# Mutating a nanobody against a mitomycin resistance protein

The starting design is a nanobody, a single antibody domain whose loops CDR1, CDR2 and CDR3 form its usual binding surface. Its target is a bacterial mitomycin resistance protein, on which it has no reliably predicted position.

Target sequence: MAESTRRLGDLISIGPAMLRDFELLRIRSVVQLARQNPERMYSTLNRLTGKRQDPCVLDTFCAAVAQAKNPRLPAEQCAWWYWSKKRKTGKK

Starting nanobody: QVQLVESGGGSVQAGGSLRLSCAASGSTSSIHGFGWFRQAPGKEREGVAALMREGDITYYANSVKGRFTVSLDNAKNTVYLQMNSLKPEDTALYYCAADRARWGGSLSAYFYDYWGQGTQVTVSA

Co-folded model of the target and the binder:
């Protein structure tokens, strides 16, 4: 039941601040989130708020989208720091 | 319903050490991460150290790596910041913050829902 009817707030790494940003981005469901591109979400949020967000916000968007696409995502990949490490090492 | 109270601030000469404490009370079982932040006069608040309860993972700002250590005493719901080799540029009001996102938290203030009143650290040359 939880896997098929997940709310955005049920996702790991997603708290009140991220839920507010999903509202700004007009993302209202896990199904919608699964179709999103995390980098586009990040750039759109920066544009809407007029402020360059901390890169950890992008990492959290990556974790969120991955969970939305795969209800059985390995726990390691649900953590924003997995994506942070991947981003930093991919730049080298 | 989470309250955070910092203590342990004070004045110290460069090269000295201080240990900050942050006691959490209230609905503390919902807290998944802690952060230490600081704000010097005329500067923006910056993340200093963060600790994620899940996996006992820690993060540090580059300016404090090797000098500061964050730790958590789960039995007392108290997070600590051990500050060694203090420099005048470490002078700031230090805040404790708590994050309710499961596996959330970071050096970014954006993620934190609860904040303490702050404790002053002054490092003289």
């Amino acid at each position: 039941m939880a896997e098929s009817t997940r709310r955005l707030g049920d996702l790991i790494s997603i708290g009140p601040a991220m839920l507010r940003d999903f509202e700004l981005l007009r993302i209202r469901s896990v199904v919608q989130l699964a179709r999103q591109n995390p980098e586009r979400m990040y750039s759109t949020l920066n544009r809407l708020t007029g402020k360059r967000q901390d890169p950890c916000v992008l990492d959290t968007f990556c974790a969120a989208v991955a969970q939305a696409k795969n209800p059985r995502l390995p726990a390691e990949q649900c953590a924003w720091w997995y994506w942070s490490k991947k981003r930093k090492t991919g730049k080298k | 319903q989470v309250q955070l109270v910092e203590s342990g601030g004070g004045s110290v000469q460069a090269g000295g050490s201080l240990r900050l404490s942050c006691a959490a009370s209230g609905s503390t079982s919902s807290i998944h991460g802690f952060g230490w932040f600081r704000q010097a006069p005329g500067k923006e608040r910056e993340g200093v150290a963060a600790l994620m309860r899940e996996g006992d993972i820690t993060y540090y700002a580059n300016s404090v790596k090797g000098r500061f250590t964050v730790s958590l005493d789960n039995a007392k719901n108290t997070v600590y910041l051990q500050m060694n080799s203090l420099k005048p540029e470490d002078t700031a009001l230090y805040y404790c913050a708590a994050d309710r996102a499961r596996w959330g938290g970071s050096l970014s203030a954006y993620f934190y829902d609860y904040w303490g009143q702050g404790t002053q650290v002054t490092v003289s040359a």

All structures and binding outcomes here are computed from models of the complex, not measured. Residues are numbered sequentially along each chain, without an antibody numbering scheme. At each step, a script mutates the running best nanobody and the variant is compared with it.

## Step 1: p.Glu54Asp and p.Phe111Pro

The nanobody's Glu54 in CDR2 is shortened, and Phe111 in CDR3 becomes proline. Neither has assignable contacts beforehand. Predicted binding goes down. The variant also lacks a dependable pose, so no contact explains the decline, and the starting design remains the running best.

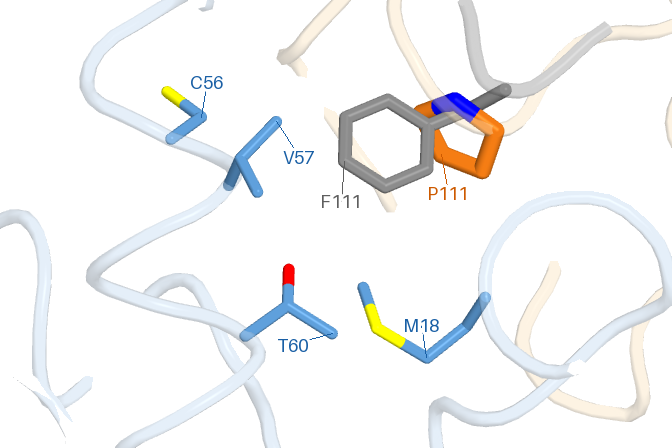
The p.Phe111Pro site near target Met18, Cys56, Val57 and Thr60, with the old side chain gray, the new one orange and target residues blue. The close-ups each come from a single predicted structure, whose polar contacts are dashed; the text counts only contacts that most of the models share.

## Step 2: p.Arg102Gln

Arg102 in CDR3, with no established partner, gives way to uncharged glutamine. The change decreases the nanobody's predicted affinity and is dropped. The lost charge may matter, but neither model is secure enough to show how.

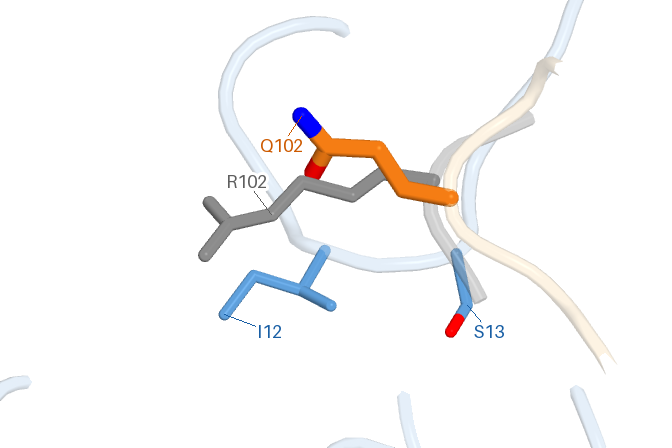
The p.Arg102Gln site with target Ile12 and Ser13.

## Step 3: p.Gly105Thr and p.Asp113Arg

In CDR3, Gly105 gains a branched side chain and Asp113 reverses its charge; neither has known contacts. In a word, the prediction is worse. Placement remains uncertain, leaving the cause open, and both mutations are discarded.

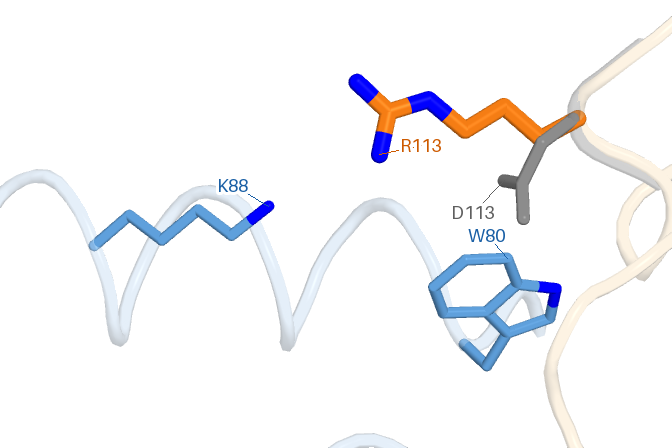
The p.Asp113Arg site with target Trp80 and Lys88, the old binder overlaid on the new pose.

## Step 4: p.Tyr59Ile and p.Gly104Tyr

CDR2 loses an aromatic ring at Tyr59, while CDR3 gains one at Gly104. The partners of both original residues are undetermined. Modelled binding falls, and the pair is set aside. With no trustworthy pose, the structure offers no explanation.

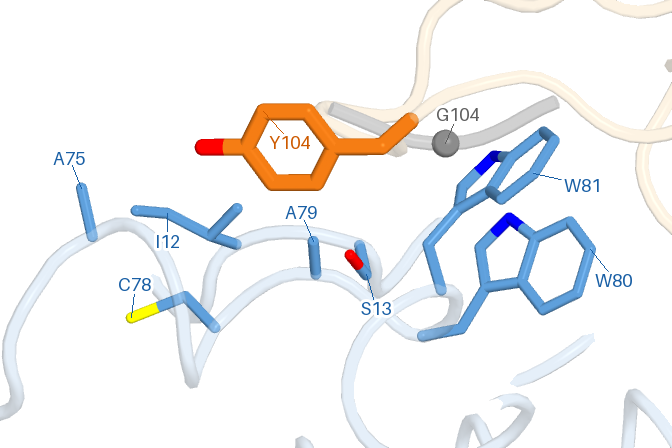
The p.Gly104Tyr site with target Ile12, Ser13, Trp80 and Trp81, the old binder overlaid on the new pose.

## Step 5: p.Ala101Asn and p.Trp103Leu

Ala101 becomes polar and Trp103 becomes smaller, in a stretch of CDR3 not yet placed against the target. Together they lower the expected affinity. The variant's position is equally unresolved, so the reason is unknown and the starting design stays.

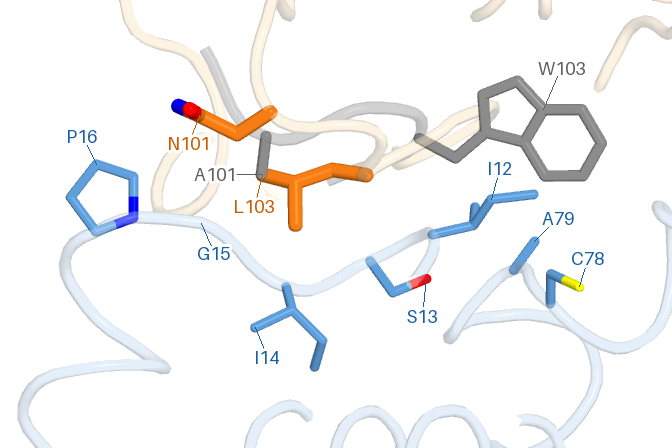
The p.Ala101Asn and p.Trp103Leu sites with target Ile12 to Pro16, Cys78 and Ala79.

## Step 6: p.Gly55Val

Gly55 in CDR2, which has no defined contact, becomes hydrophobic valine. The predicted verdict is far better, and this variant becomes the running best.

The nanobody now takes a credible pose, with Val55 grazing the target's Trp81. So light a touch hardly explains the gain. Valine may also restrict a loop that glycine leaves flexible, helping the wider interface settle.

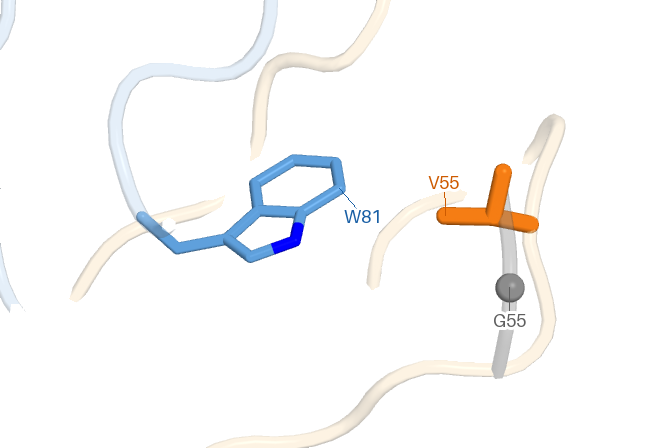
The p.Gly55Val site with target Trp81.

## Step 7: p.Arg102His and p.Ser108Asp

In CDR3, Arg102 hydrogen bonds to the backbone of target Asp10, rests against Ile12 and pairs backbone to backbone with Ser13. The nanobody's Ser108 lies against target Asp54. With histidine and aspartate in their places, predicted binding drops steeply, and the pair is rejected.

The pose is no longer dependable. Histidine lacks arginine's reach and is mostly uncharged, while the new aspartate could repel target Asp54. Either might be responsible.

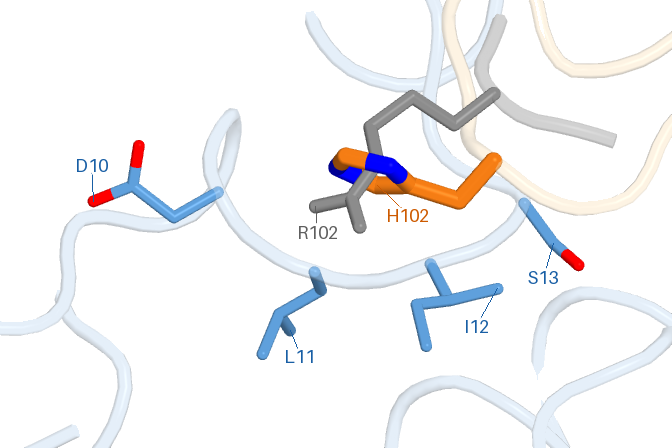
The p.Arg102His site with target Asp10, Leu11, Ile12 and Ser13.

## Step 8: p.Tyr110Leu and p.Phe111Tyr

Tyr110 in CDR3 packs against target Ala17, Met18, Asp21 and Val57, hydrogen bonding to Asp21 and the Ala17 backbone. Its neighbour Phe111 covers target Cys56, Val57 and Thr60. The two mutations greatly decrease the computed affinity and are not retained.

The variant has no secure placement. Leucine cannot supply tyrosine's side-chain hydrogen bonds, and a hydroxyl at position 111 may suit a largely nonpolar patch poorly, but the effects cannot be separated.

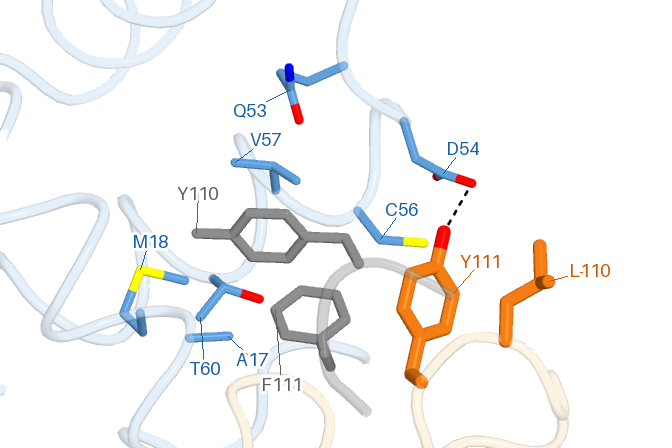
The p.Tyr110Leu and p.Phe111Tyr sites with target Ala17, Met18, Cys56, Val57 and Thr60.

## Step 9: p.Val55Phe

Val55, at the very edge of target Trp81, is enlarged to phenylalanine. The predicted effect is essentially neutral, so valine stays.

Phe55 packs more fully against Trp81, but the nanobody's Met52 loses contact with target Trp80. The gain and loss may cancel, and the position appears to accept hydrophobic side chains of different sizes.

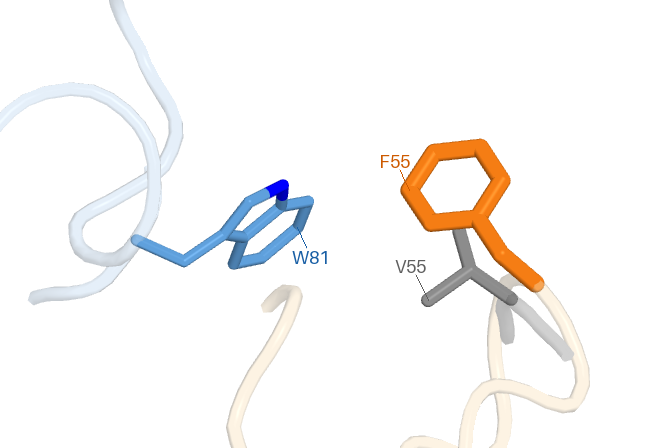
The p.Val55Phe site with target Trp81.

## Step 10: p.Ser106Pro

Ser106 in CDR3, which leans on target Trp80, becomes proline. Modelled binding stays about where it is, and serine is kept.

Pro106 touches target Cys56 as well as Trp80, but the salt bridge from the nanobody's Asp113 to target Arg20 disappears. Added packing may be offset by a shift elsewhere in the loop.

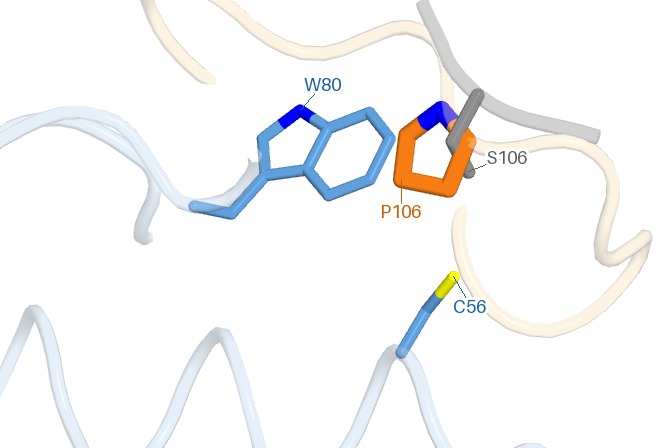
The p.Ser106Pro site with target Cys56 and Trp80.

## Step 11: p.Met52Val and p.Arg102Lys

Met52 in CDR2, lying against target Trp80 and Trp81, becomes valine. Arg102, engaged with target Asp10, Ile12 and Ser13, becomes lysine. The pair greatly increases predicted affinity, and both mutations enter the running best.

Val52 touches only Trp81, and Lys102 keeps the Ile12 packing and Ser13 backbone bond without the bond to Asp10. These reduced contacts do not explain the gain. Smaller side chains may let the loops seat more comfortably, though neither mutation can be credited alone.

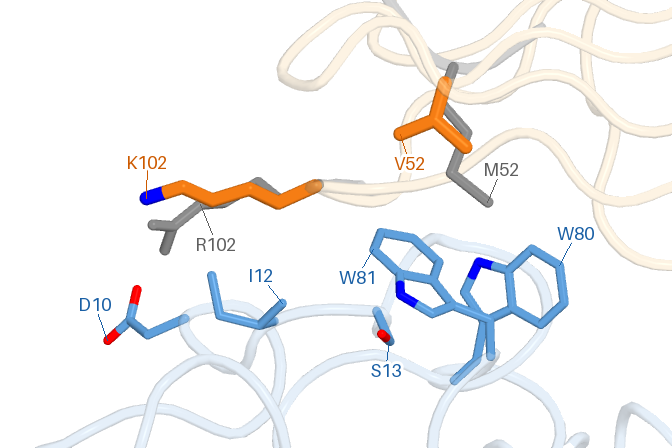
The p.Met52Val and p.Arg102Lys sites with target Asp10, Ile12, Ser13, Trp80 and Trp81.

## Step 12: p.His32Gly and p.Arg100Leu

His32 in CDR1 has no persistent contact with the target, whereas Arg100 in CDR3 rests on target Pro16. With glycine and leucine substituted, the prediction is better, and both are carried forward.

Gly32 likewise has no steady partner, and Leu100 keeps the Pro16 contact. Leucine plausibly suits proline's nonpolar ring better than a charged residue does, but an indirect effect of Gly32 is also possible.

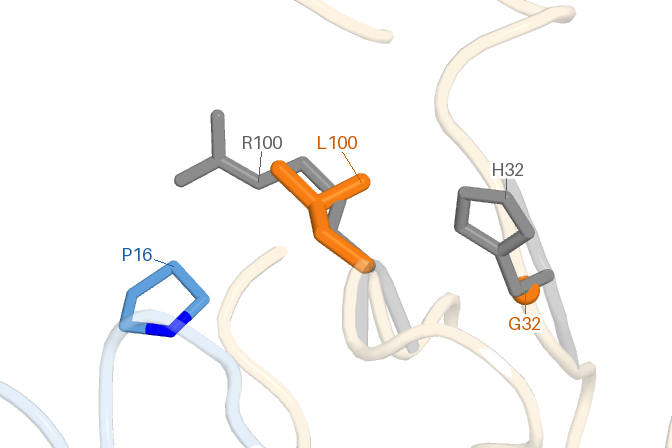
The p.His32Gly and p.Arg100Leu sites with target Pro16.

## Step 13: p.Val55Asn

Val55, now packed against target Trp81, becomes asparagine, which is similar in size but polar. Expected binding falls sharply, so valine is retained.

The model loses its defined pose. Since valine and phenylalanine both support a pose and glycine and asparagine do not, hydrophobic character beside Trp81 seems to be what this position needs.

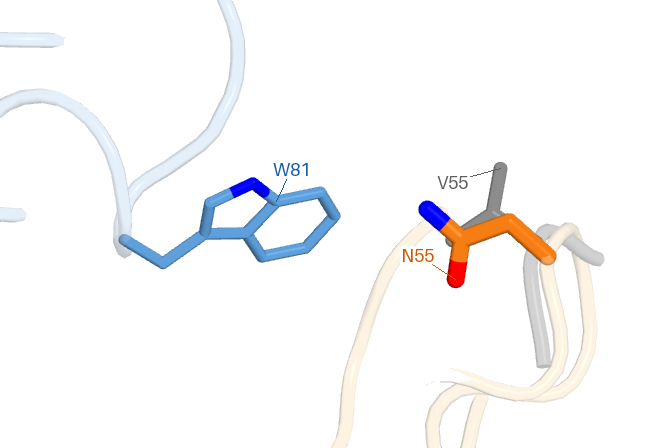
The p.Val55Asn site with target Trp81, the variant overlaid on the earlier design's pose.

## Step 14: p.Ala101Lys and p.Ser106Gln

Ala101 sits against target Ser13 and Ile14, and Ser106 against target Trp80. Lengthening both CDR3 side chains greatly reduces modelled affinity, and the running best is unchanged.

Both keep their partners, and Gln106 adds a hydrogen bond to target Thr60. However, the nanobody's Leu100 leaves target Pro16, and its Ser108 trades a hydrogen bond with target Asp54 for simple packing. The added bulk may displace the loop at a cost the new bond cannot repay.

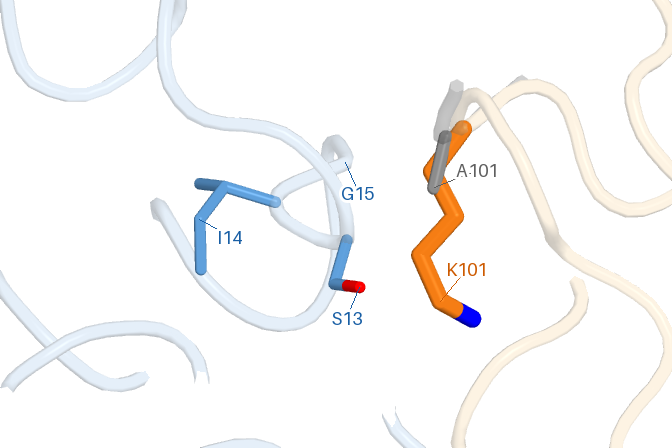
The p.Ala101Lys site with target Ser13, Ile14 and Gly15.

## Step 15: p.Gly104Lys and p.Tyr110Phe

Gly104, which only brushes target Trp80, becomes lysine. Tyr110, which hydrogen bonds to target Asp21 and packs against it and Ala17, Met18, Gln53 and Val57, loses its hydroxyl. The predicted result is far worse, and neither mutation is kept.

No reliable pose remains. Losing the bond to Asp21 would fit both this step and step 8, but each includes a second mutation, and here lysine could crowd a turn that needs glycine.

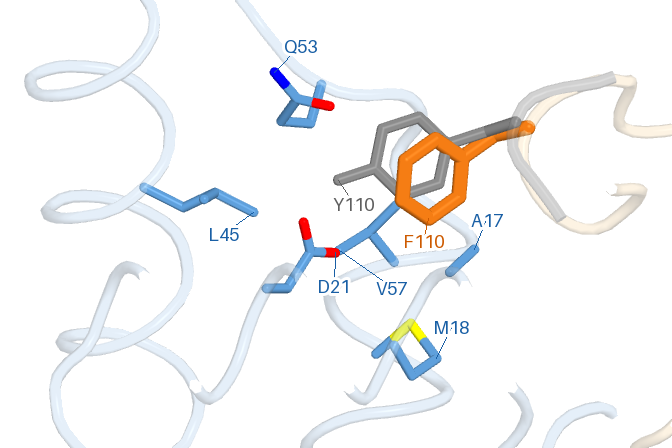
The p.Tyr110Phe site with target Ala17, Met18, Asp21, Leu45, Gln53 and Val57.

## Step 16: p.Lys102Met

Lys102 packs against target Ile12 and shares a backbone hydrogen bond with Ser13. Methionine offers similar length without the charge. Predicted binding goes down a long way, and lysine stays.

The nanobody can no longer be placed with confidence. Methionine could in principle make both contacts, so they do not explain the loss. A need for positive charge, perhaps because target Asp10 is nearby, would fit the results with arginine, lysine, glutamine, histidine and methionine.

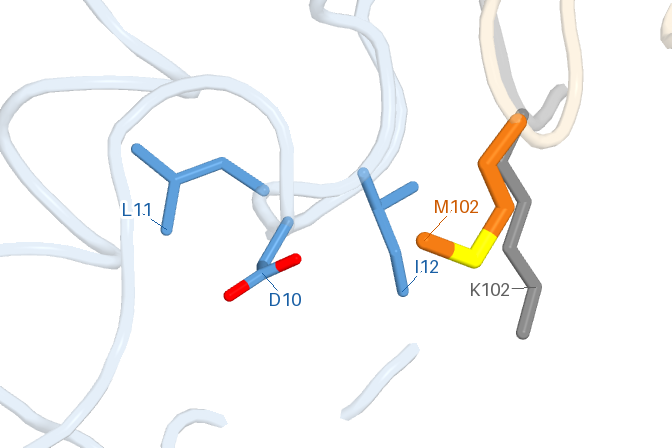
The p.Lys102Met site with target Asp10, Leu11 and Ile12, the variant overlaid on the earlier design's pose.

## The resulting design

The overall best comes from step 12 and carries p.His32Gly, p.Met52Val, p.Gly55Val, p.Arg100Leu and p.Arg102Lys. It is predicted to bind far better than the starting design, with a confidently modelled interface.

Final nanobody: QVQLVESGGGSVQAGGSLRLSCAASGSTSSIGGFGWFRQAPGKEREGVAALVREVDITYYANSVKGRFTVSLDNAKNTVYLQMNSLKPEDTALYYCAADLAKWGGSLSAYFYDYWGQGTQVTVSA

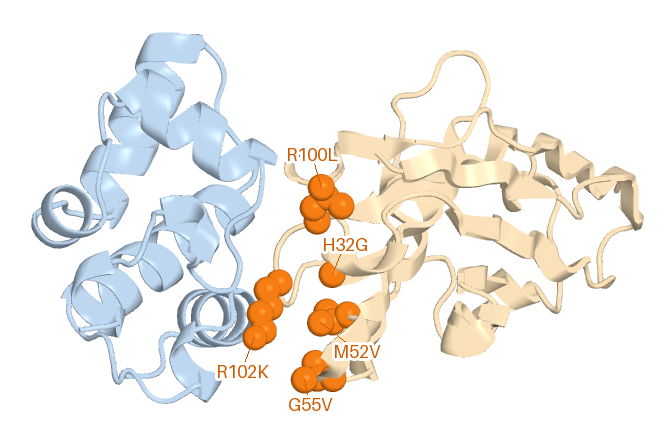
The whole final complex, with the target pale blue, the nanobody pale orange and side chains that differ from the start as orange spheres.

## What the target wants from a binder

The predictions favor hydrophobic cover for the target's Trp80 and Trp81. In CDR2, Val52, Val55, Ile57 and Tyr59 gather on Trp81, with Tyr59 also reaching Trp80. CDR3 adds Ser106 against Trp80 and Trp103, which spans target Ile12, Ala75, Ala79 and Trp81 and makes a backbone hydrogen bond with Trp80. The clearest preference is at binder position 55, where valine suffices and phenylalanine adds no net benefit.

Along the target's stretch from Ile12 to Pro16, the models favor a long, positively charged residue at binder position 102. On the weaker evidence of paired mutations, they also favor a small residue at 101 and leucine at 100.

On the helical surface around target Met18 and Val57, the favored arrangement is binder Tyr110, bonded to target Asp21, beside a nonpolar Phe111. Polar links complete the interface, from binder Ser108 to target Asp54 and from binder Asp113 to target Arg20.

The predictions argue most directly against a polar residue at binder position 55 and an uncharged one at 102. More tentatively, they disfavor removing the Tyr110 hydroxyl, placing an acid at 108, or adding long side chains at 101, 104 and 106. An extra contact brings no predicted benefit in these steps when another part of the interface gives way.